# Nanobody edits against a DUF6898 domain-containing protein

The target is a DUF6898 domain-containing protein from Alphaproteobacteria.

Target sequence, possibly a single domain of the protein: MADKSQVKSEVYFEITVIGGSAKVAAVDAATLIEVAVIGPARASVADLKRLALGKLKARIARERRTLEKP

Starting nanobody, numbered sequentially along the chain: QVQLVESGGGVVQPGRSLRLSCAASGSTSGIYIMGWYRQAPGKQRELVASINVRSSSTNYADSVKGRFTISRDNSKNTMYLQMNSLKPEDTAVYYCYAFVLPVAPDSGIDYDEYWGQGTQVTVSS

Folding the sequences together gives this model.
Amino acid sequence: MADKSQVKSEVYFEITVIGGSAKVAAVDAATLIEVAVIGPARASVADLKRLALGKLKARIARERRTLEKP
Amino acid sequence: QVQLVESGGGVVQPGRSLRLSCAASGSTSGIYIMGWYRQAPGKQRELVASINVRSSSTNYADSVKGRFTISRDNSKNTMYLQMNSLKPEDTAVYYCYAFVLPVAPDSGIDYDEYWGQGTQVTVSS
Repeated sequence: MADKSQVKSEVYFEITVIGGSAKVAAVDAATLIEVAVIGPARASVADLKRLALGKLKARIARERRTLEKP
Repeated sequence: QVQLVESGGGVVQPGRSLRLSCAASGSTSGIYIMGWYRQAPGKQRELVASINVRSSSTNYADSVKGRFTISRDNSKNTMYLQMNSLKPEDTAVYYCYAFVLPVAPDSGIDYDEYWGQGTQVTVSS
């Protein structure tokens, strides 16, 4: 019988600040799917990370829906 | 639930070839990556080859590059591993593997992995 397990993925963040803007990229280690958000450089890094993570989760859900619609 | 059934293993002499097959059935629509792992006695299970279902991008362990080729038949939900120029160090149980995207991730990003029961490949003179 097929064996099943669950994999909890890690998310990596890369923060780049240029002028008055900050870019936060989030990468899902298990799939290498990447998204980014841009906000003011003075914005909370934790808030930008939270936004990037939400965007990443939405992108993963979209990829699943695309697979289901051949 | 996803079921994975491997076939094609056997005993062969060094330098010969084998072709492994893996048939996926059940709730297969979310499969994002398929691949092959192998485990020799006393060693940890290691990735041999993988293929992204959407992009067809492939990945190979260094030890098999140029000798093994992973492929997929979309119409039959079947994946293959062509193993050429086999060496004694390729001796292992080969497991089919599937990596499934969640419908909607919530607090964590959790993926389901599925494994076949394995097929023995033995390379011996």

All structures and binding effects here are model predictions, and experiments might show something different.

## The CDR3 strand and the CDR1 edge

One would expect the E113D mutant to bind the target much more weakly than the template, which at this stage is the starting design. Binder Glu113, in CDR3, pairs its backbone with Ser5 of a target strand, forms a further hydrogen bond to that serine and lies against Val7. Aspartate keeps the charge but is one methylene shorter. The mutant cannot be docked reliably, so whether reach is the problem remains open, and Glu113 stays.

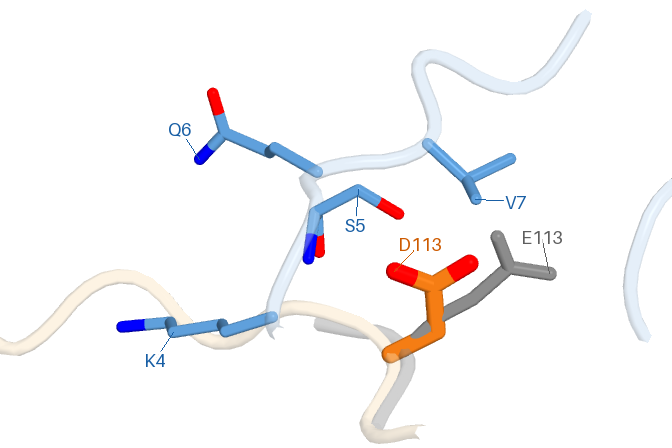
E113D is overlaid on the template's pose beside target Lys4, Ser5, Gln6 and Val7, with the old side chain gray, the new one orange and target residues blue. Throughout, dashed lines are the polar contacts of just the one model drawn; a bond that most other predictions lack is treated as absent in the text.

Y111M is predicted to impair binding severely. Binder Tyr111 pairs its backbone with target Val7, hydrogen-bonds to Asp28 and nestles among Ser9, Ala30, Thr31 and Ile60, bridging the target's strands, a loop and the helix. Methionine is hydrophobic but has neither a flat ring nor a hydroxyl. No dependable pose emerges, and the loss of those features is a plausible cause.

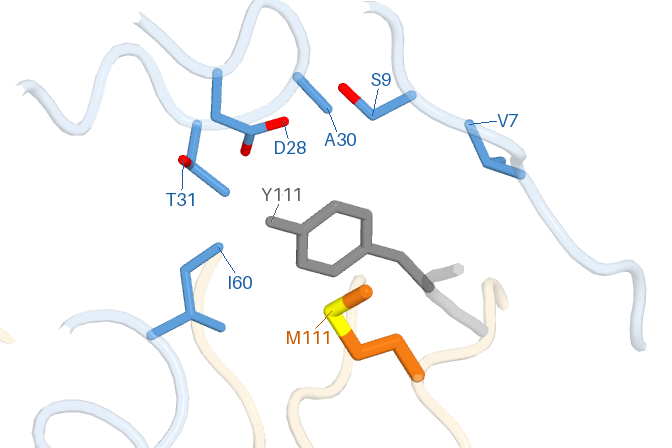
Y111M is overlaid on the template's pose among target Val7, Ser9, Asp28, Ala30, Thr31 and Ile60.

For S29R, the prediction against the target is essentially no change in affinity. Binder Ser29, in CDR1, rests against Glu68 in the target's helix, and arginine does the same. The opposite charges could form a salt bridge, but none appears, which suggests a peripheral contact with little to gain from a positive charge. The template keeps serine.

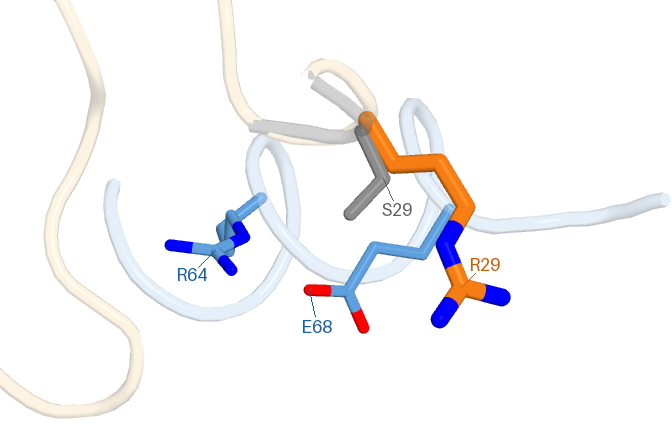
S29R is shown with target Arg64 and Glu68.

## CDR3 along the helix and strand, and the CDR2 contact

Predicted engagement of the target wanes sharply with S107Y. Binder Ser107, in CDR3, hydrogen-bonds to target Lys57 through its backbone, an interaction that needs no large side chain. The mutant's placement is uncertain, but a bulky ring may crowd this part of the loop or disturb the shape that presents its backbone to the helix.

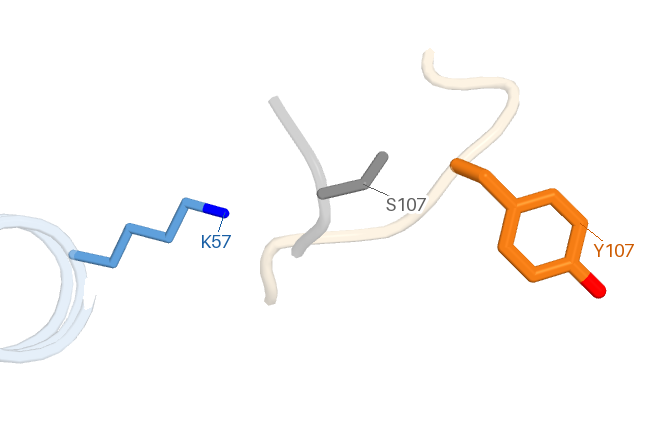
S107Y is overlaid on the template's pose next to target Lys57.

The computed consequence of L101Y is weakened binding. Binder Leu101, in CDR3, lies against Glu63, Arg64 and Leu67 of the target helix, and its backbone hydrogen-bonds to Arg64. Leucine suits a surface made of another leucine and the aliphatic stems of charged residues. Tyrosine is longer and more rigid and may fit less well, although its contacts cannot be assigned with confidence.

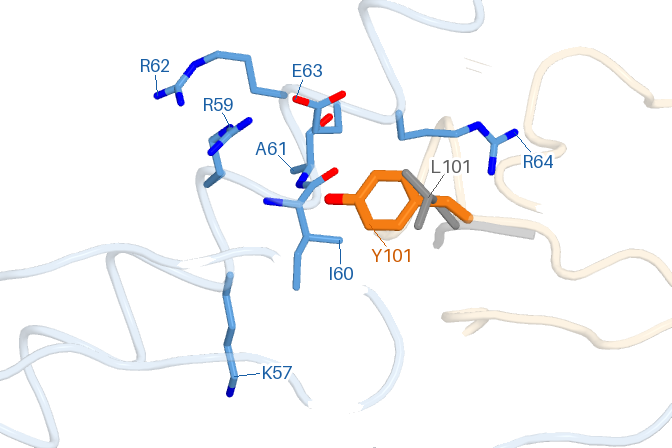
L101Y is overlaid on the template's pose beside the target helix, including Ile60, Glu63 and Arg64.

The E113Y mutant would be expected to bind less tightly than the template. The edit puts a neutral aromatic ring where binder Glu113 hydrogen-bonds to target Ser5 and touches Val7, and it yields no reliable pose. The loss is smaller than with the charge-preserving aspartate, so charge alone does not explain the preference at this position.

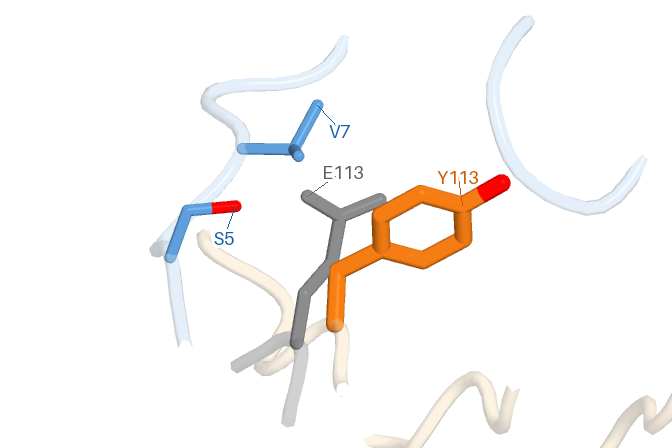
E113Y is shown with target Ser5 and Val7.

R54W and G108W together are predicted to impair binding greatly. Binder Arg54, in CDR2, forms a salt bridge with target Glu63 and leans on Thr66 and Leu67, while Gly108, in CDR3, only grazes Lys57. The first tryptophan removes the charge needed for the salt bridge, and the second adds bulk at a compact, flexible point in the loop. With no trustworthy pose and neither edit tested alone, the loss cannot be apportioned, and both are dropped.

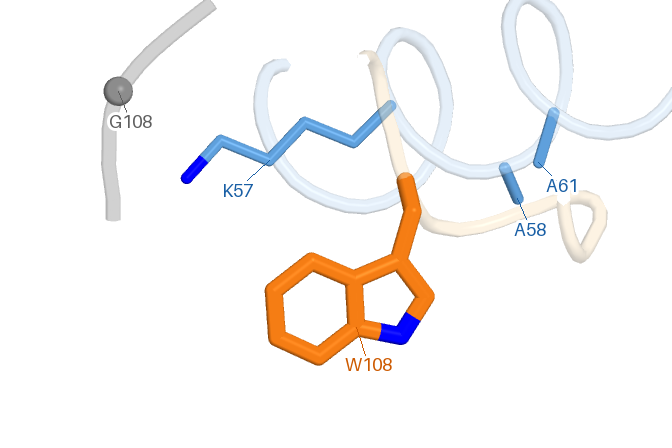
G108W is overlaid on the template's pose near target Lys57, Ala58 and Ala61.

## The pocket around target Asp28

Assessed against the target, Y111R gives a large predicted loss in affinity. Arginine could in principle pair with target Asp28, the hydrogen-bond partner of binder Tyr111, but the mutant finds no convincing pose. A flexible, charged side chain is probably a poor substitute for a ring that also rests on Ala30, Thr31 and Ile60.

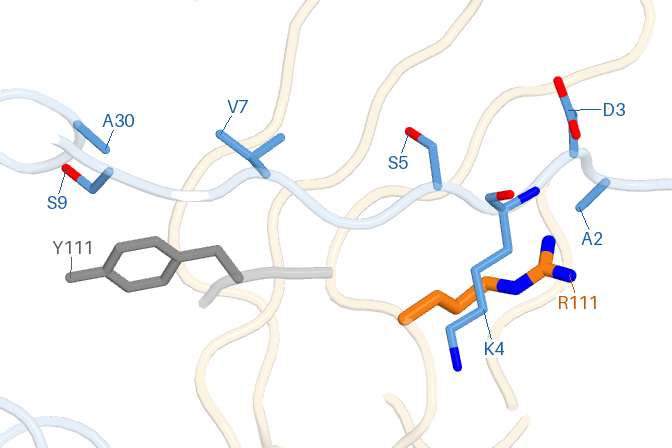
Y111R is overlaid on the template's pose with target residues including Ser5, Val7, Ser9 and Ala30.

Modelled engagement also falls steeply with Y111W. Tryptophan keeps an aromatic surface at this binder position, but it is wider than tyrosine and has no hydroxyl to offer target Asp28. Its contacts are unresolved. Together with the methionine and arginine results, this suggests that the pocket selects for tyrosine's particular shape and polar tip, and that aromatic character is not sufficient.

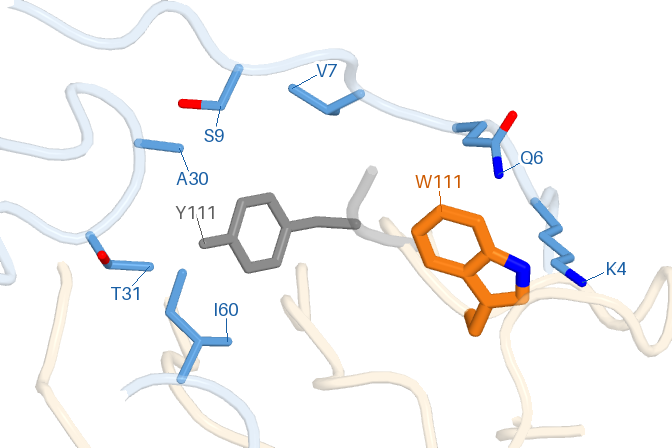
Y111W is overlaid on the template's pose near target Val7, Ser9, Ala30, Thr31 and Ile60.

## The loop beside target Lys57 and the adjoining strand

The predicted consequence of P105V is strengthened binding. Binder Pro105, in CDR3, sits against Lys57, Ile60 and Ala61 of the target helix. Valine keeps the contacts with Lys57 and Ile60 but not Ala61, and the neighboring binder Asp106 loses its backbone hydrogen bond to Lys57. These losses do not explain the gain. One possibility is that removing proline's ring lets the loop relax while a small hydrophobic group still covers Ile60. Val105 enters the template.

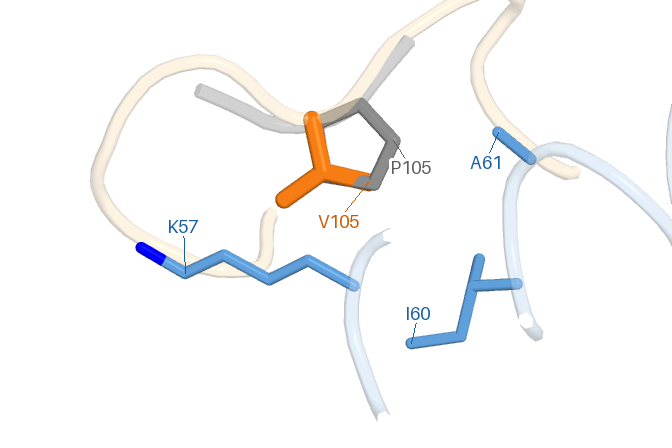
P105V is shown against target Lys57, Ile60 and Ala61.

On the Val105 template, one would expect the E113D mutant to bind far more weakly. Binder Glu113 still has its hydrogen bonds to target Ser5 and its contact with Val7, whereas the aspartate mutant again lacks a credible pose. The change at position 105 evidently does not make the shorter side chain acceptable.

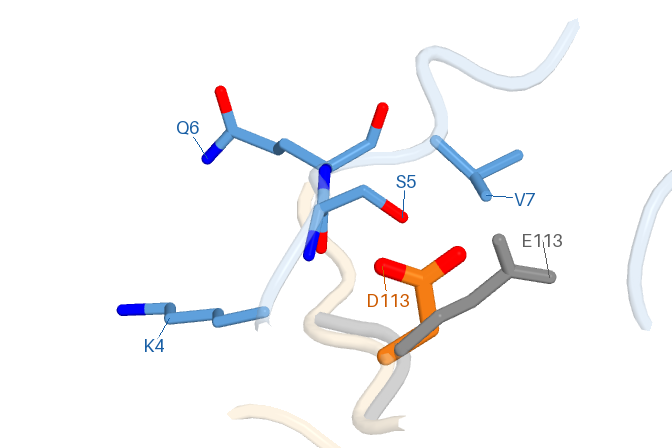
E113D is overlaid on the template's pose along target Lys4, Ser5, Gln6 and Val7.

S107G is predicted to improve binding. Binder Gly107 makes the same backbone hydrogen bond to target Lys57 as serine does, so no new contact accounts for the result. Glycine allows backbone angles that are strained for other residues and takes up minimal room, which may ease the loop against the helix. That reading also fits the large predicted loss with tyrosine here. The template now carries Val105 and Gly107.

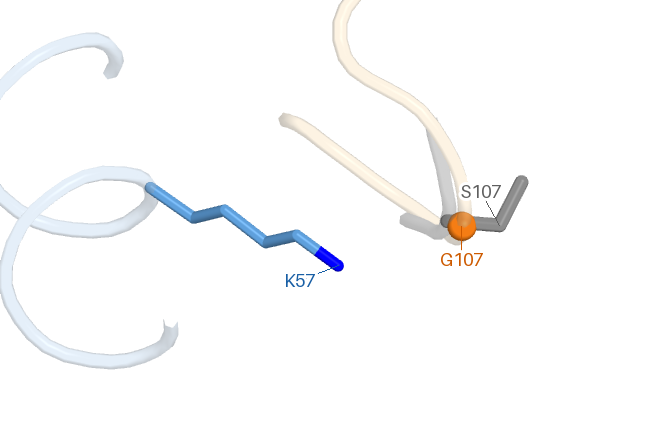
S107G is shown beside target Lys57.

For Y111G, the computed result is a large loss in affinity. Glycine could still pair its backbone with target Val7, but it removes the binder side chain that bonds to Asp28 and fills the space between Ser9, Ala30, Thr31 and Ile60. The mutant has no well-defined pose. Backbone pairing alone seems unable to sustain this part of the interface.

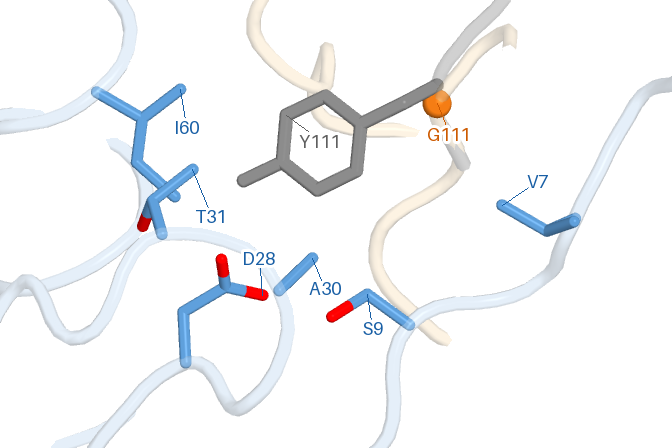
Y111G is shown among target Val7, Ser9, Asp28, Ala30, Thr31 and Ile60.

## CDR1 and CDR3 across the target's helix, strand and Ala30 loop

With S29Y and G107P combined, predicted engagement drops sharply. In this template, binder Ser29 only brushes target Arg64, Leu67 and Glu68, while Gly107 holds its backbone hydrogen bond to Lys57. Proline would stiffen a position that appears to favor flexibility, and tyrosine would add bulk beside the helix. The complex is too uncertain to show which matters, and the edits are not separated, so the template keeps Ser29 and Gly107.

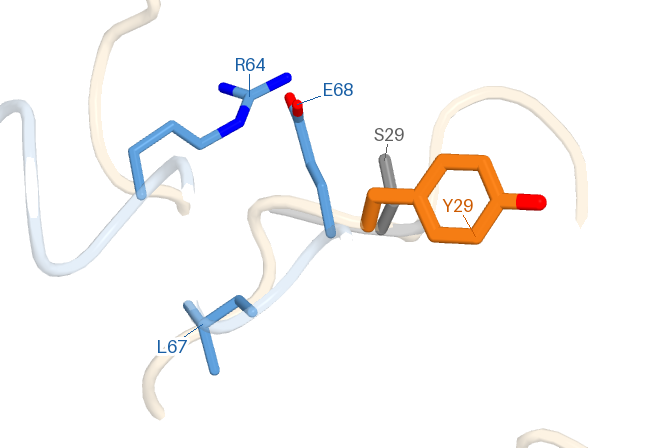
S29Y is shown near target Arg64, Leu67 and Glu68.

The modelled consequence of E113D on the template with Val105 and Gly107 is greatly weakened binding. Once more, binder Glu113 is anchored at target Ser5 and Val7, and the aspartate mutant cannot be placed with confidence. As a lone edit, it fares very poorly on each template tested so far.

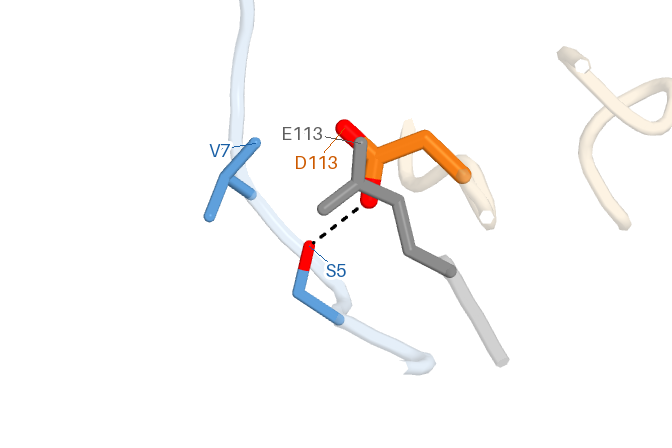
E113D is shown with target Ser5 and Val7.

One would expect the mutant combining F99L and E113D to bind more tightly than the template. Binder Phe99, in CDR3, presses against Ala30 and Thr31 in a target loop, whereas the smaller leucine hardly reaches them. Asp113 now reproduces glutamate's contacts, including the backbone pairing and the additional hydrogen bond with Ser5 and the packing against Val7. Elsewhere, binder Tyr32 gains a contact with target Ile33, and binder Asp112 gains a hydrogen bond to target Gln6, while binder Asp110 loses its contact with Gln6.

Because E113D alone is strongly unfavorable on the same template, F99L is what makes the difference when aspartate is present. The smaller residue may let CDR3 settle differently against the target strand. Aspartate can evidently reach Ser5, so side-chain length alone cannot explain the earlier losses. F99L is not tested by itself, which leaves open whether Asp113 helps or is merely tolerated. Both edits are kept.

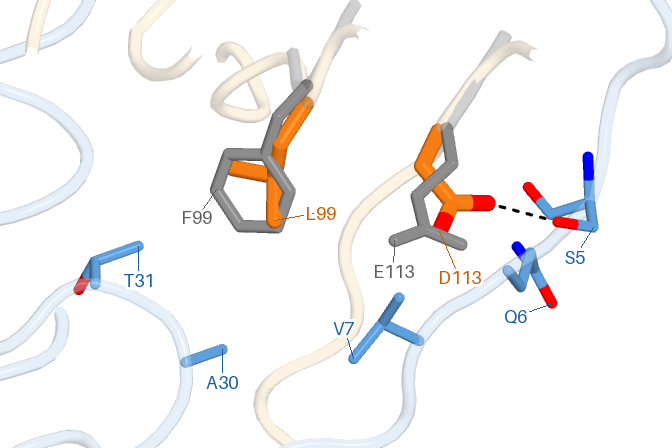
F99L and E113D are shown with target Ser5, Gln6, Val7, Ala30 and Thr31.

## The resulting interface

The best design carries F99L, P105V, S107G and E113D. It is predicted to bind far better than the starting nanobody, and its modelled interface is moderately confident.

Final sequence: QVQLVESGGGVVQPGRSLRLSCAASGSTSGIYIMGWYRQAPGKQRELVASINVRSSSTNYADSVKGRFTISRDNSKNTMYLQMNSLKPEDTAVYYCYALVLPVAVDGGIDYDDYWGQGTQVTVSS

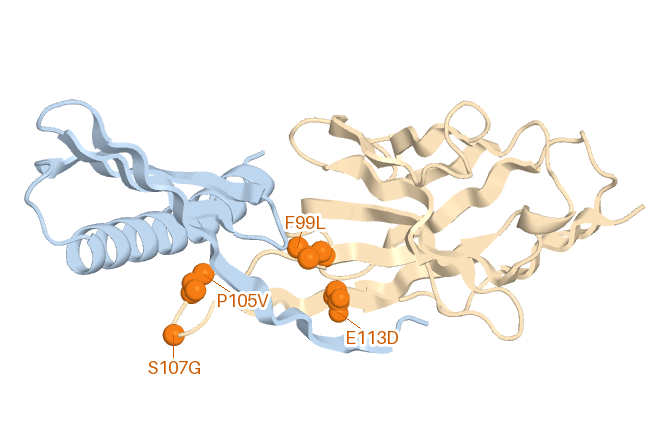
The whole final complex is shown with the target pale blue, the binder pale orange and the side chains that differ from the start as orange spheres.

The predictions favor a binder that runs an extended strand along the target's N-terminal strand, with Ile109, Tyr111, Asp113 and framework Trp115 pairing their backbones with target Ser9, Val7, Ser5 and Asp3, respectively. Tyr111 is the clearest side-chain requirement, since its ring and hydroxyl suit the pocket at Asp28, and methionine, arginine, tryptophan and glycine all bring large predicted losses. Binder Asp112 supplies a negative charge for target Lys4. Position 113 favors glutamate over tyrosine, and aspartate is favorable only in the company of Leu99.

Along the target helix, the modelled interface uses aliphatic binder side chains: Leu101 against Arg64 and Leu67, and Pro102, Val105 and Ile109 around Ile60. Glycine is preferred at binder position 107, where the backbone meets Lys57. Binder Arg54 complements target Glu63, though its contribution is not isolated, and position 29 gains nothing from arginine. The predictions argue against tyrosine at 101, 107 or 113, against the R54W/G108W and S29Y/G107P pairs, and against shortening Glu113 while Phe99 remains.